Q: The target is a bacterial response regulator receiver protein, or possibly one domain of it: MRKILIIDDSLYQRRSIRKILSQKPYEIQEATNGREGLEMLKSYQPDCVILDILMPDMDGLAFLATTQKQGETTPIIVLTADIQETTRRECQRLGASAIEYKPLSPLDSEKFLEMVERIIQSKGGAST

The starting binder is a nanobody, numbered sequentially along its chain: EVQLVESGGGLVQAGGSLRLSCVASGITIRDDVMAWYRQPPGNERDWVATIYDDRTFYADSVKGRFTVSRDNAKNTLYLQMNSLEPEDTATYYCWDALNDIWGQGTLVTVSS

Modelled complex:
Amino acid sequence: MRKILIIDDSLYQRRSIRKILSQKPYEIQEATNGREGLEMLKSYQPDCVILDILMPDMDGLAFLATTQKQGETTPIIVLTADIQETTRRECQRLGASAIEYKPLSPLDSEKFLEMVERIIQSKGGAST
Amino acid sequence: EVQLVESGGGLVQAGGSLRLSCVASGITIRDDVMAWYRQPPGNERDWVATIYDDRTFYADSVKGRFTVSRDNAKNTLYLQMNSLEPEDTATYYCWDALNDIWGQGTLVTVSS
Repeated sequence: MRKILIIDDSLYQRRSIRKILSQKPYEIQEATNGREGLEMLKSYQPDCVILDILMPDMDGLAFLATTQKQGETTPIIVLTADIQETTRRECQRLGASAIEYKPLSPLDSEKFLEMVERIIQSKGGAST
Repeated sequence: EVQLVESGGGLVQAGGSLRLSCVASGITIRDDVMAWYRQPPGNERDWVATIYDDRTFYADSVKGRFTVSRDNAKNTLYLQMNSLEPEDTATYYCWDALNDIWGQGTLVTVSS
């Protein structure tokens, strides 16, 4: 069973993402802040992380910088409301596997799910 | 061995100031995401401030009163606390994200 960690400080956003992911047999855990996310990345060992940039304690860029220095190979998909080009460039430089933007329409949700599947499989999925 | 050691806590009157230090050994903190947390008596540990590169971030309750900074030459993280209130009474901890380590804490008591 593929494991996904959602890191987002908004309960509404985490529920929305979980609903999208519920179409697949994923095991899902959630972190409400960046520090908890780093802890759970180690303890849960997910196959993929879905990360929000706009978090109060440790924003998603700081999260990405830390995981990159740790040599983390788990794919990290950014899903954020921050549309700034500088944020996008930093996410790419810090090794995000993909960058997607909130809110997701119903059509965008389907495409998001397909992208999640593709990234998990391309990064060493158990299905291969 | 990687260690973080906080100091500078103590008893201070409301409206006063303190500067906390967190000295790192066994690592260079220059590029690390580092943060201050505090644990009020009988409560959970709460986030206070974070420093990443040249950026600083603050909890709403301390914004404008507290300043986090880093001295790379001394391998030390600082928290300047001004306009202290009794609600700031807590044990203050520093944290290094890369290594996931905490200091032992330094107690700050703000009397009215």

A: Every structure and every effect on binding described here comes from computation, not experiment.

Q: The first variant changes binder Phe57 to Ser in CDR2, where the ring only grazes target Pro56 and Asp59. Does the model make this a weaker binder?

A: No, a stronger one, and it becomes the current lead. Ser57 brushes target Pro56 and Asp57. A small polar residue probably suits this acidic loop better than a large ring with little to rest against.

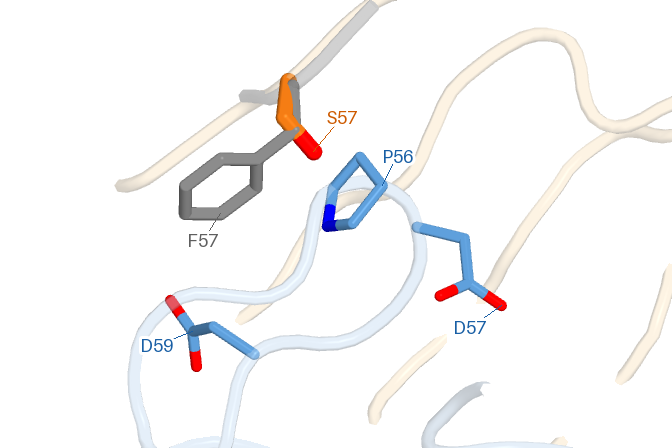
Binder Phe57 to Ser near target Pro56, Asp57 and Asp59, with the old side chain gray, the new one orange and target residues blue. Dashes in these pictures mark polar contacts in a single prediction; the text follows the consensus of the predictions, so the two can differ.

Q: Binder Tyr52 in CDR2 lies against target Ala62 and Ala65, and Trp95 in CDR3 against target Arg35, Leu38 and Met58. Assess whether Tyr52 to Lys with Trp95 to Asp damages predicted binding.

A: It does, severely, and no reliable complex emerges. Putting charges on largely nonpolar patches is the likely trouble, though the two edits cannot be judged separately.

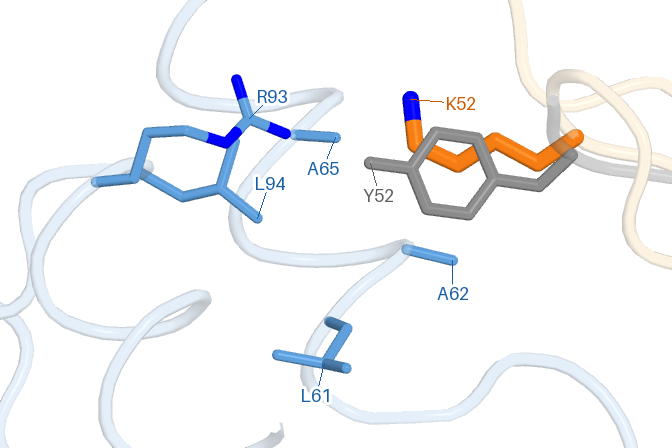
Binder Tyr52 to Lys, overlaid on the earlier pose, with target Leu61, Ala62 and Ala65.

Q: After Tyr52 to Pro alone, at that same contact with the target's two alanines, is the binder predicted to bind more or less avidly?

A: Far less avidly, it seems, and its placement becomes uncertain. Proline cannot cover the helix surface as the ring does, and it may also distort CDR2.

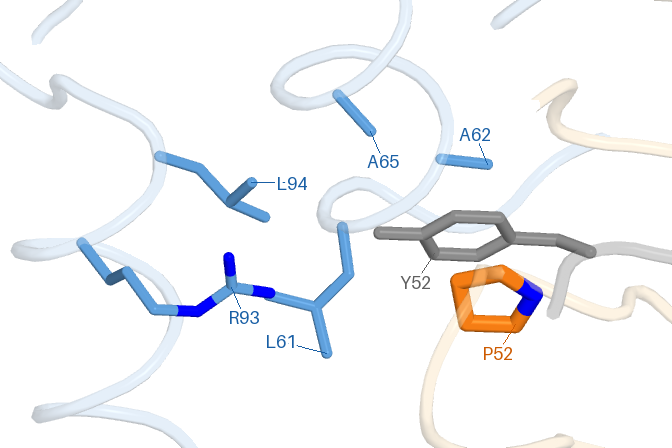
Binder Tyr52 to Pro beside target Leu61, Ala62, Ala65 and Leu94.

Q: Binder Arg55 in CDR2 forms a salt bridge with target Asp59. Does Arg55 to Phe weaken binding in the model?

A: Yes, greatly, and no dependable binding mode is found. A hydrophobic ring is probably a poor neighbor for an acidic group that previously had a polar partner.

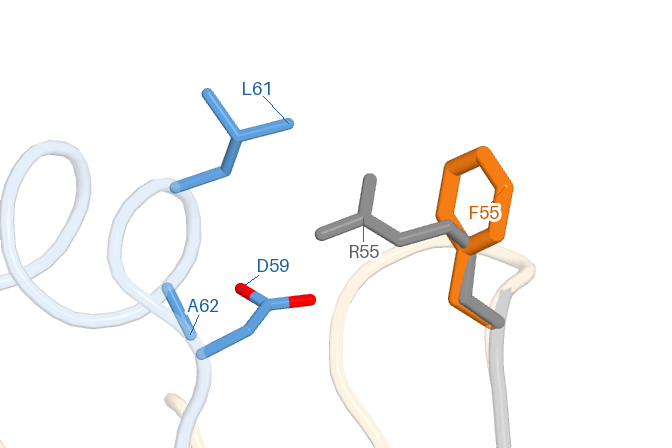
Binder Arg55 to Phe, overlaid on the earlier pose, with target Asp59, Leu61 and Ala62.

Q: Binder Ser57 is in light contact with target Pro56 and Asp57. Assess whether Ser57 to Asn harms computed binding.

A: It doesn't; predicted binding is about the same, and the current lead keeps serine. Asn57 hydrogen-bonds to the backbone of target Pro56, but a bond that merely replaces one to water may gain little.

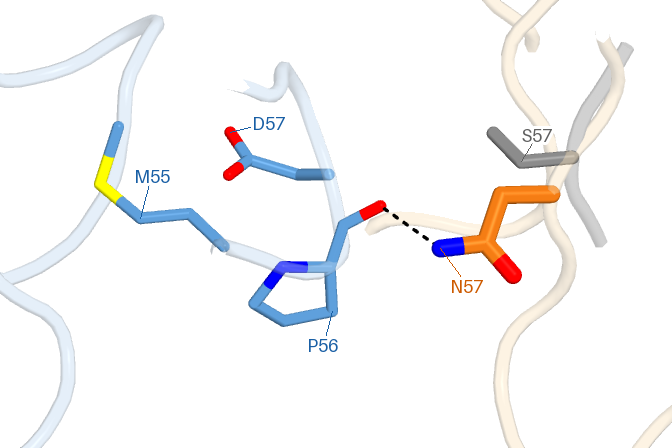
Binder Ser57 to Asn beside target Met55, Pro56 and Asp57.

Q: Binder Ala97 in CDR3 just reaches target Leu38, Met58, Thr66 and Gln70. After Ala97 to Met, is modelled binding more or less avid?

A: More avid, it seems, and this becomes the current lead. Met97 settles against target Met58 and Ala62, probably filling nonpolar space that alanine leaves empty.

Other contacts shift too. Binder Val33 leaves target Met58 and gains Ala65, Thr66 and Lys69. Binder Trp47 loses target Pro56, and binder Thr50 loses its hydrogen bond to the backbone of target Asp57.

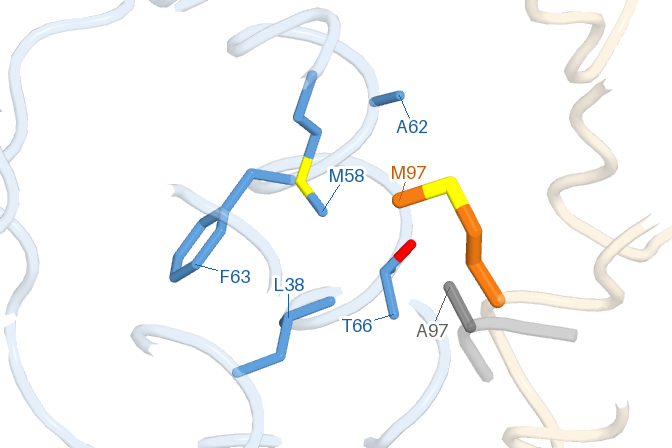
Binder Ala97 to Met among target Leu38, Met58, Ala62, Phe63 and Thr66.

Q: Binder Asp32 in CDR1 has no consistent target contact in the current lead. Binder Leu98 in CDR3 rests on target Lys69 and Gln70, with a backbone hydrogen bond to Gln70. Do Asp32 to Glu and Leu98 to Ile make a weaker predicted binder?

A: No, a stronger one, and both edits enter the current lead. Glu32 also finds no lasting partner. Ile98 keeps the hydrogen bond and now lies against target Thr66 and Lys69. Binder Asp31 loses a backbone hydrogen bond to target Lys69, and binder Val33 loses target Thr66. Isoleucine's branched shape may fit the helix better, but neither edit is tested alone.

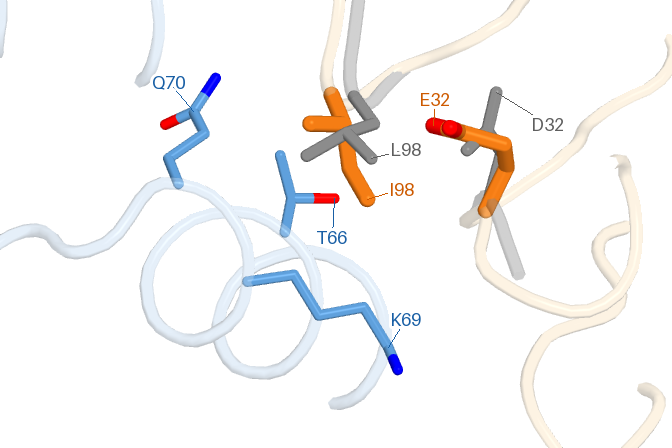
Binder Leu98 to Ile and Asp32 to Glu, with target Thr66, Lys69 and Gln70.

Q: Binder Asp31 in CDR1 now only skims target Lys69. Assess whether Asp31 to Tyr damages predicted binding.

A: It doesn't; modelled binding is stable, and the current lead stands. Tyr31 makes equally scant contact, so this position probably lies too far out for its side chain to matter much.

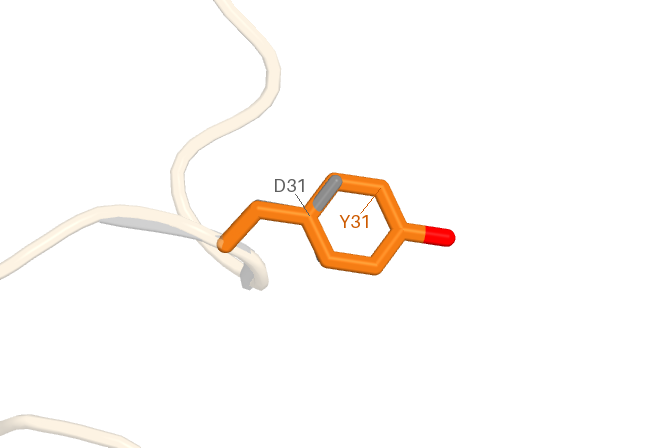
Binder Asp31 to Tyr, with no target residue close enough to be drawn.

Q: In the current lead, binder Arg55 leans on target Glu90 and forms a salt bridge with it, while binder Ser57 sits against target Asp59 and hydrogen-bonds to it. After Arg55 to Leu and Ser57 to Leu, is predicted binding more or less avid?

A: Much less avid, it seems. Leu55 still meets target Glu90, and Leu57 meets target Asp59 and Leu61, but both polar bonds are gone. Binder Tyr52 also loses target Ala62, and binder Trp95 loses target Met58. Covering acidic groups with hydrocarbon is probably costly, though each edit's share is unknown.

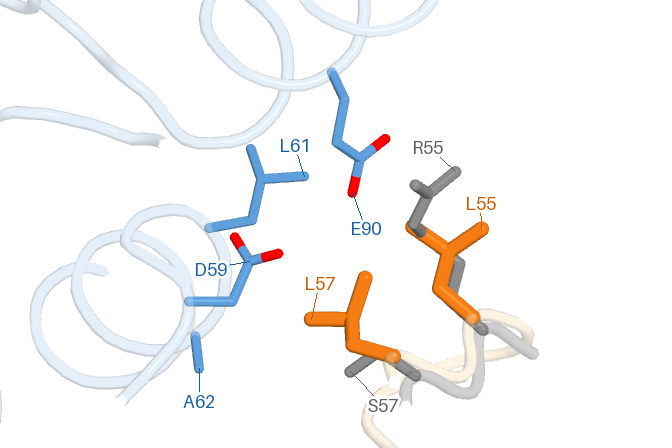
Binder Arg55 to Leu and Ser57 to Leu, with target Asp59, Leu61, Ala62 and Glu90.

Q: Binder Thr50 in CDR2 rests on target Ala62. Does Thr50 to Leu make a weaker binder in the model?

A: Yes, much weaker. Leu50 keeps that contact, but binder Val33 loses target Ala62 and binder Trp95 loses target Met58. The larger side chain may prop the surfaces apart.

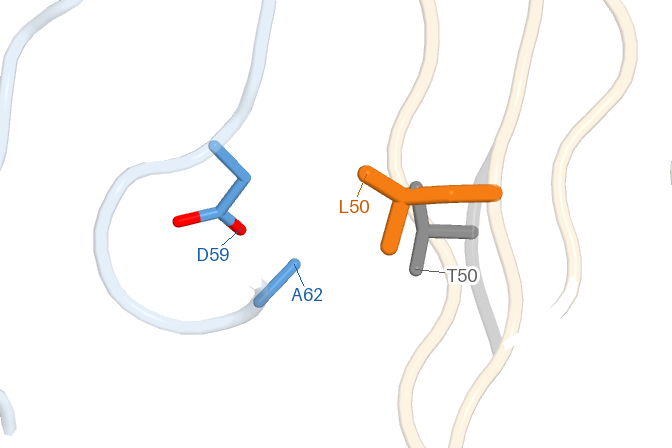
Binder Thr50 to Leu beside target Asp59 and Ala62.

Q: Binder Met97 nestles against target Met58 and Ala62. Assess whether Met97 to Asn hurts computed binding.

A: It does; predicted binding suffers badly, with no convincing arrangement of the two proteins. Asparagine is shorter and polar. Together with methionine's advantage over alanine, this suggests that the site needs both reach and nonpolar character.

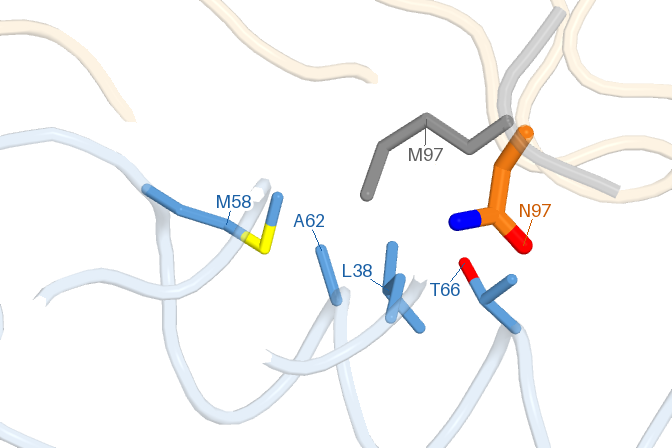
Binder Met97 to Asn, overlaid on the earlier pose, with target Leu38, Met58, Ala62 and Thr66.

Q: Binder Tyr52 now covers target Leu61, Ala62, Ala65 and Leu94 and hydrogen-bonds to Glu90. Its CDR2 neighbor Asp53 forms salt bridges with target Lys69 and Arg93. After Tyr52 to His and Asp53 to Gly, is modelled binding more or less avid?

A: Far less avid, it seems, and the model cannot place the binder with confidence. Histidine offers a smaller, more polar ring, while glycine removes the charge and may loosen the loop. Either could be responsible.

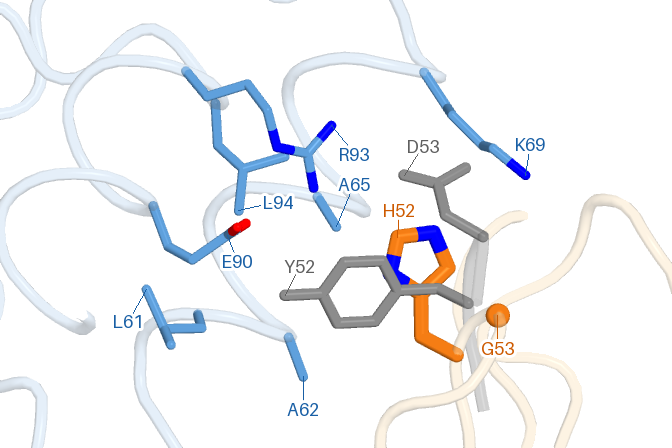
Binder Tyr52 to His and Asp53 to Gly, with target Leu61, Ala62, Ala65, Lys69, Glu90, Arg93 and Leu94.

Q: Binder Arg55 pairs with target Glu90, and binder Ile98 lies on target Thr66 and Lys69, its backbone bonded to Gln70. Do Arg55 to Asn and Ile98 to Val weaken predicted binding?

A: No, it is essentially unchanged, so the current lead stays. Asn55 only brushes target Glu90 and Arg93. Val98 preserves isoleucine's contacts, and binder Asp31 regains its backbone hydrogen bond to target Lys69. The edits could offset each other, but the salt bridge looks dispensable. Given the results with phenylalanine and leucine, polarity at binder position 55 may matter more than charge.

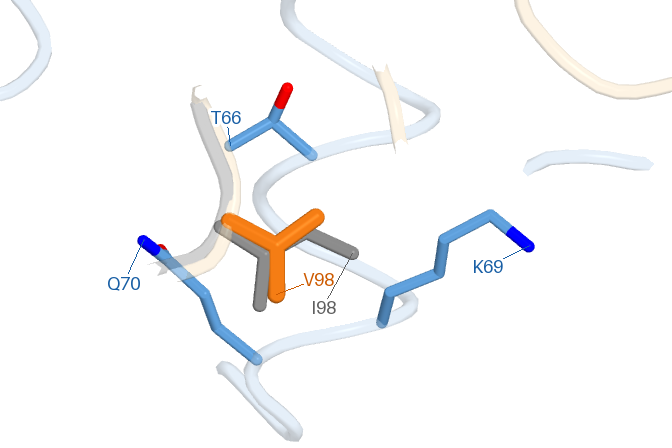
Binder Ile98 to Val beside target Thr66, Lys69 and Gln70.

Q: Binder Tyr52 spans the target patch from Leu61 to Leu94, while binder Asp100 in CDR3 has no stable target partner. Assess whether Tyr52 to Gln with Asp100 to Ile damages modelled binding.

A: It does; predicted binding falls sharply, and no credible complex forms. Glutamine can hydrogen-bond but lacks the ring's broad face. That is a plausible cause, although an indirect effect of Ile100 cannot be excluded.

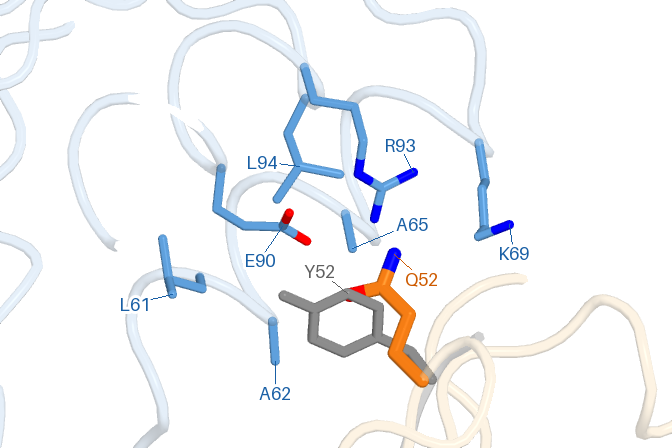
Binder Tyr52 to Gln, overlaid on the earlier pose, with target Leu61, Ala62, Ala65, Glu90 and Leu94.

Q: Binder Asp31 grazes target Lys69, and binder Asp53 bridges target Lys69 and Arg93. After Asp31 to Tyr and Asp53 to Tyr, is predicted binding more or less avid?

A: Much less avid, it seems, with no well-defined docking. Asp31 to Tyr alone makes little difference to this same lead, which points to Asp53 to Tyr. It probably puts a bulky neutral ring where two positive side chains favor an acid.

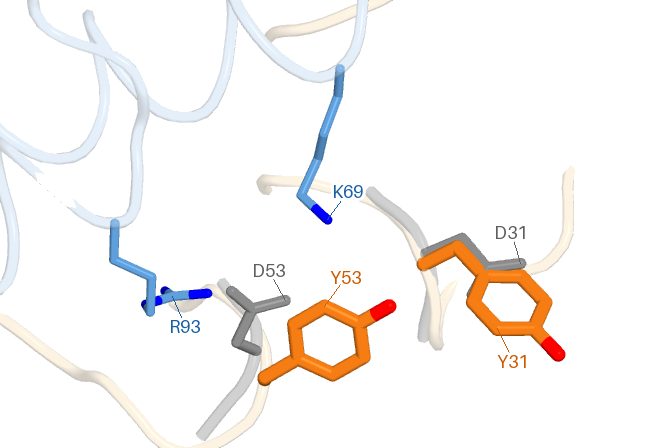
Binder Asp53 to Tyr and Asp31 to Tyr, overlaid on the earlier pose, with target Lys69 and Arg93.

Q: Binder Tyr52 holds its nonpolar patch and its bond to target Glu90, and binder Asp100 lacks a regular contact. Do Tyr52 to Arg and Asp100 to Glu make a weaker predicted binder?

A: Yes, far weaker, and the binder's position is unresolved. Arginine might in principle pair with target Glu90, but it would bring charge onto leucines and alanines. The conservative edit at position 100 seems the less likely cause, though it is not isolated.

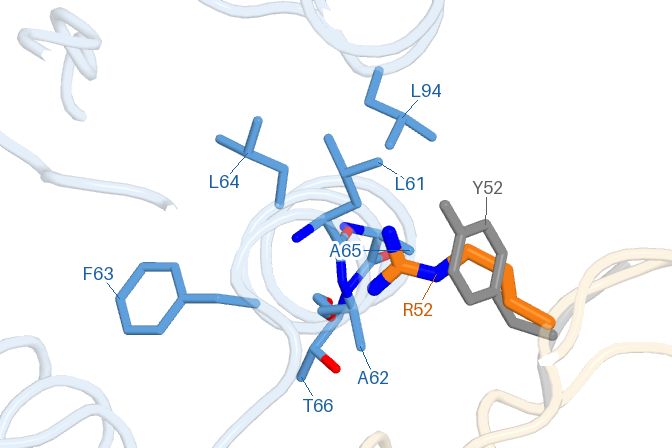
Binder Tyr52 to Arg, overlaid on the earlier pose, with target Leu61, Ala62, Ala65 and Leu94.

Q: Which design is best overall?

A: The one carrying Asp32 to Glu, Phe57 to Ser, Ala97 to Met and Leu98 to Ile. It is predicted to bind far better than the starting design, with a confidently modelled interface: EVQLVESGGGLVQAGGSLRLSCVASGITIRDEVMAWYRQPPGNERDWVATIYDDRTSYADSVKGRFTVSRDNAKNTLYLQMNSLEPEDTATYYCWDMINDIWGQGTLVTVSS

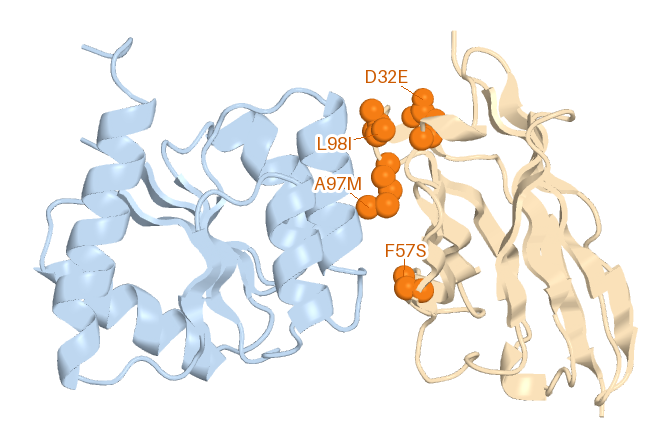
The whole final complex, with the target pale blue, the binder pale orange and side chains that differ from the start as orange spheres.

Q: What does this target want from a binder?

A: The predictions favor well-fitted nonpolar contacts around target Met58, Leu61, Ala62 and Ala65, bordered by polar partners. On the binder, that means tyrosine at 52, a long nonpolar residue such as methionine at 97, and a compact one such as threonine at 50. A branched isoleucine or valine at 98 suits target Thr66 and Lys69.

Binder Val33, Tyr37, Trp47, Trp95 and Trp102 also carry the modelled interface, though none is varied alone. At the border, the predictions favor an acid at binder position 53 facing target Lys69 and Arg93, a polar residue at 55 near target Glu90, and a small polar one at 57 by target Asp59. Binder position 31 appears tolerant.

The predictions argue against replacing binder Tyr52 or Asp53, adding bulk at 50, putting a short polar residue at 97, or setting hydrophobic side chains at 55 and 57 against the target's acidic groups.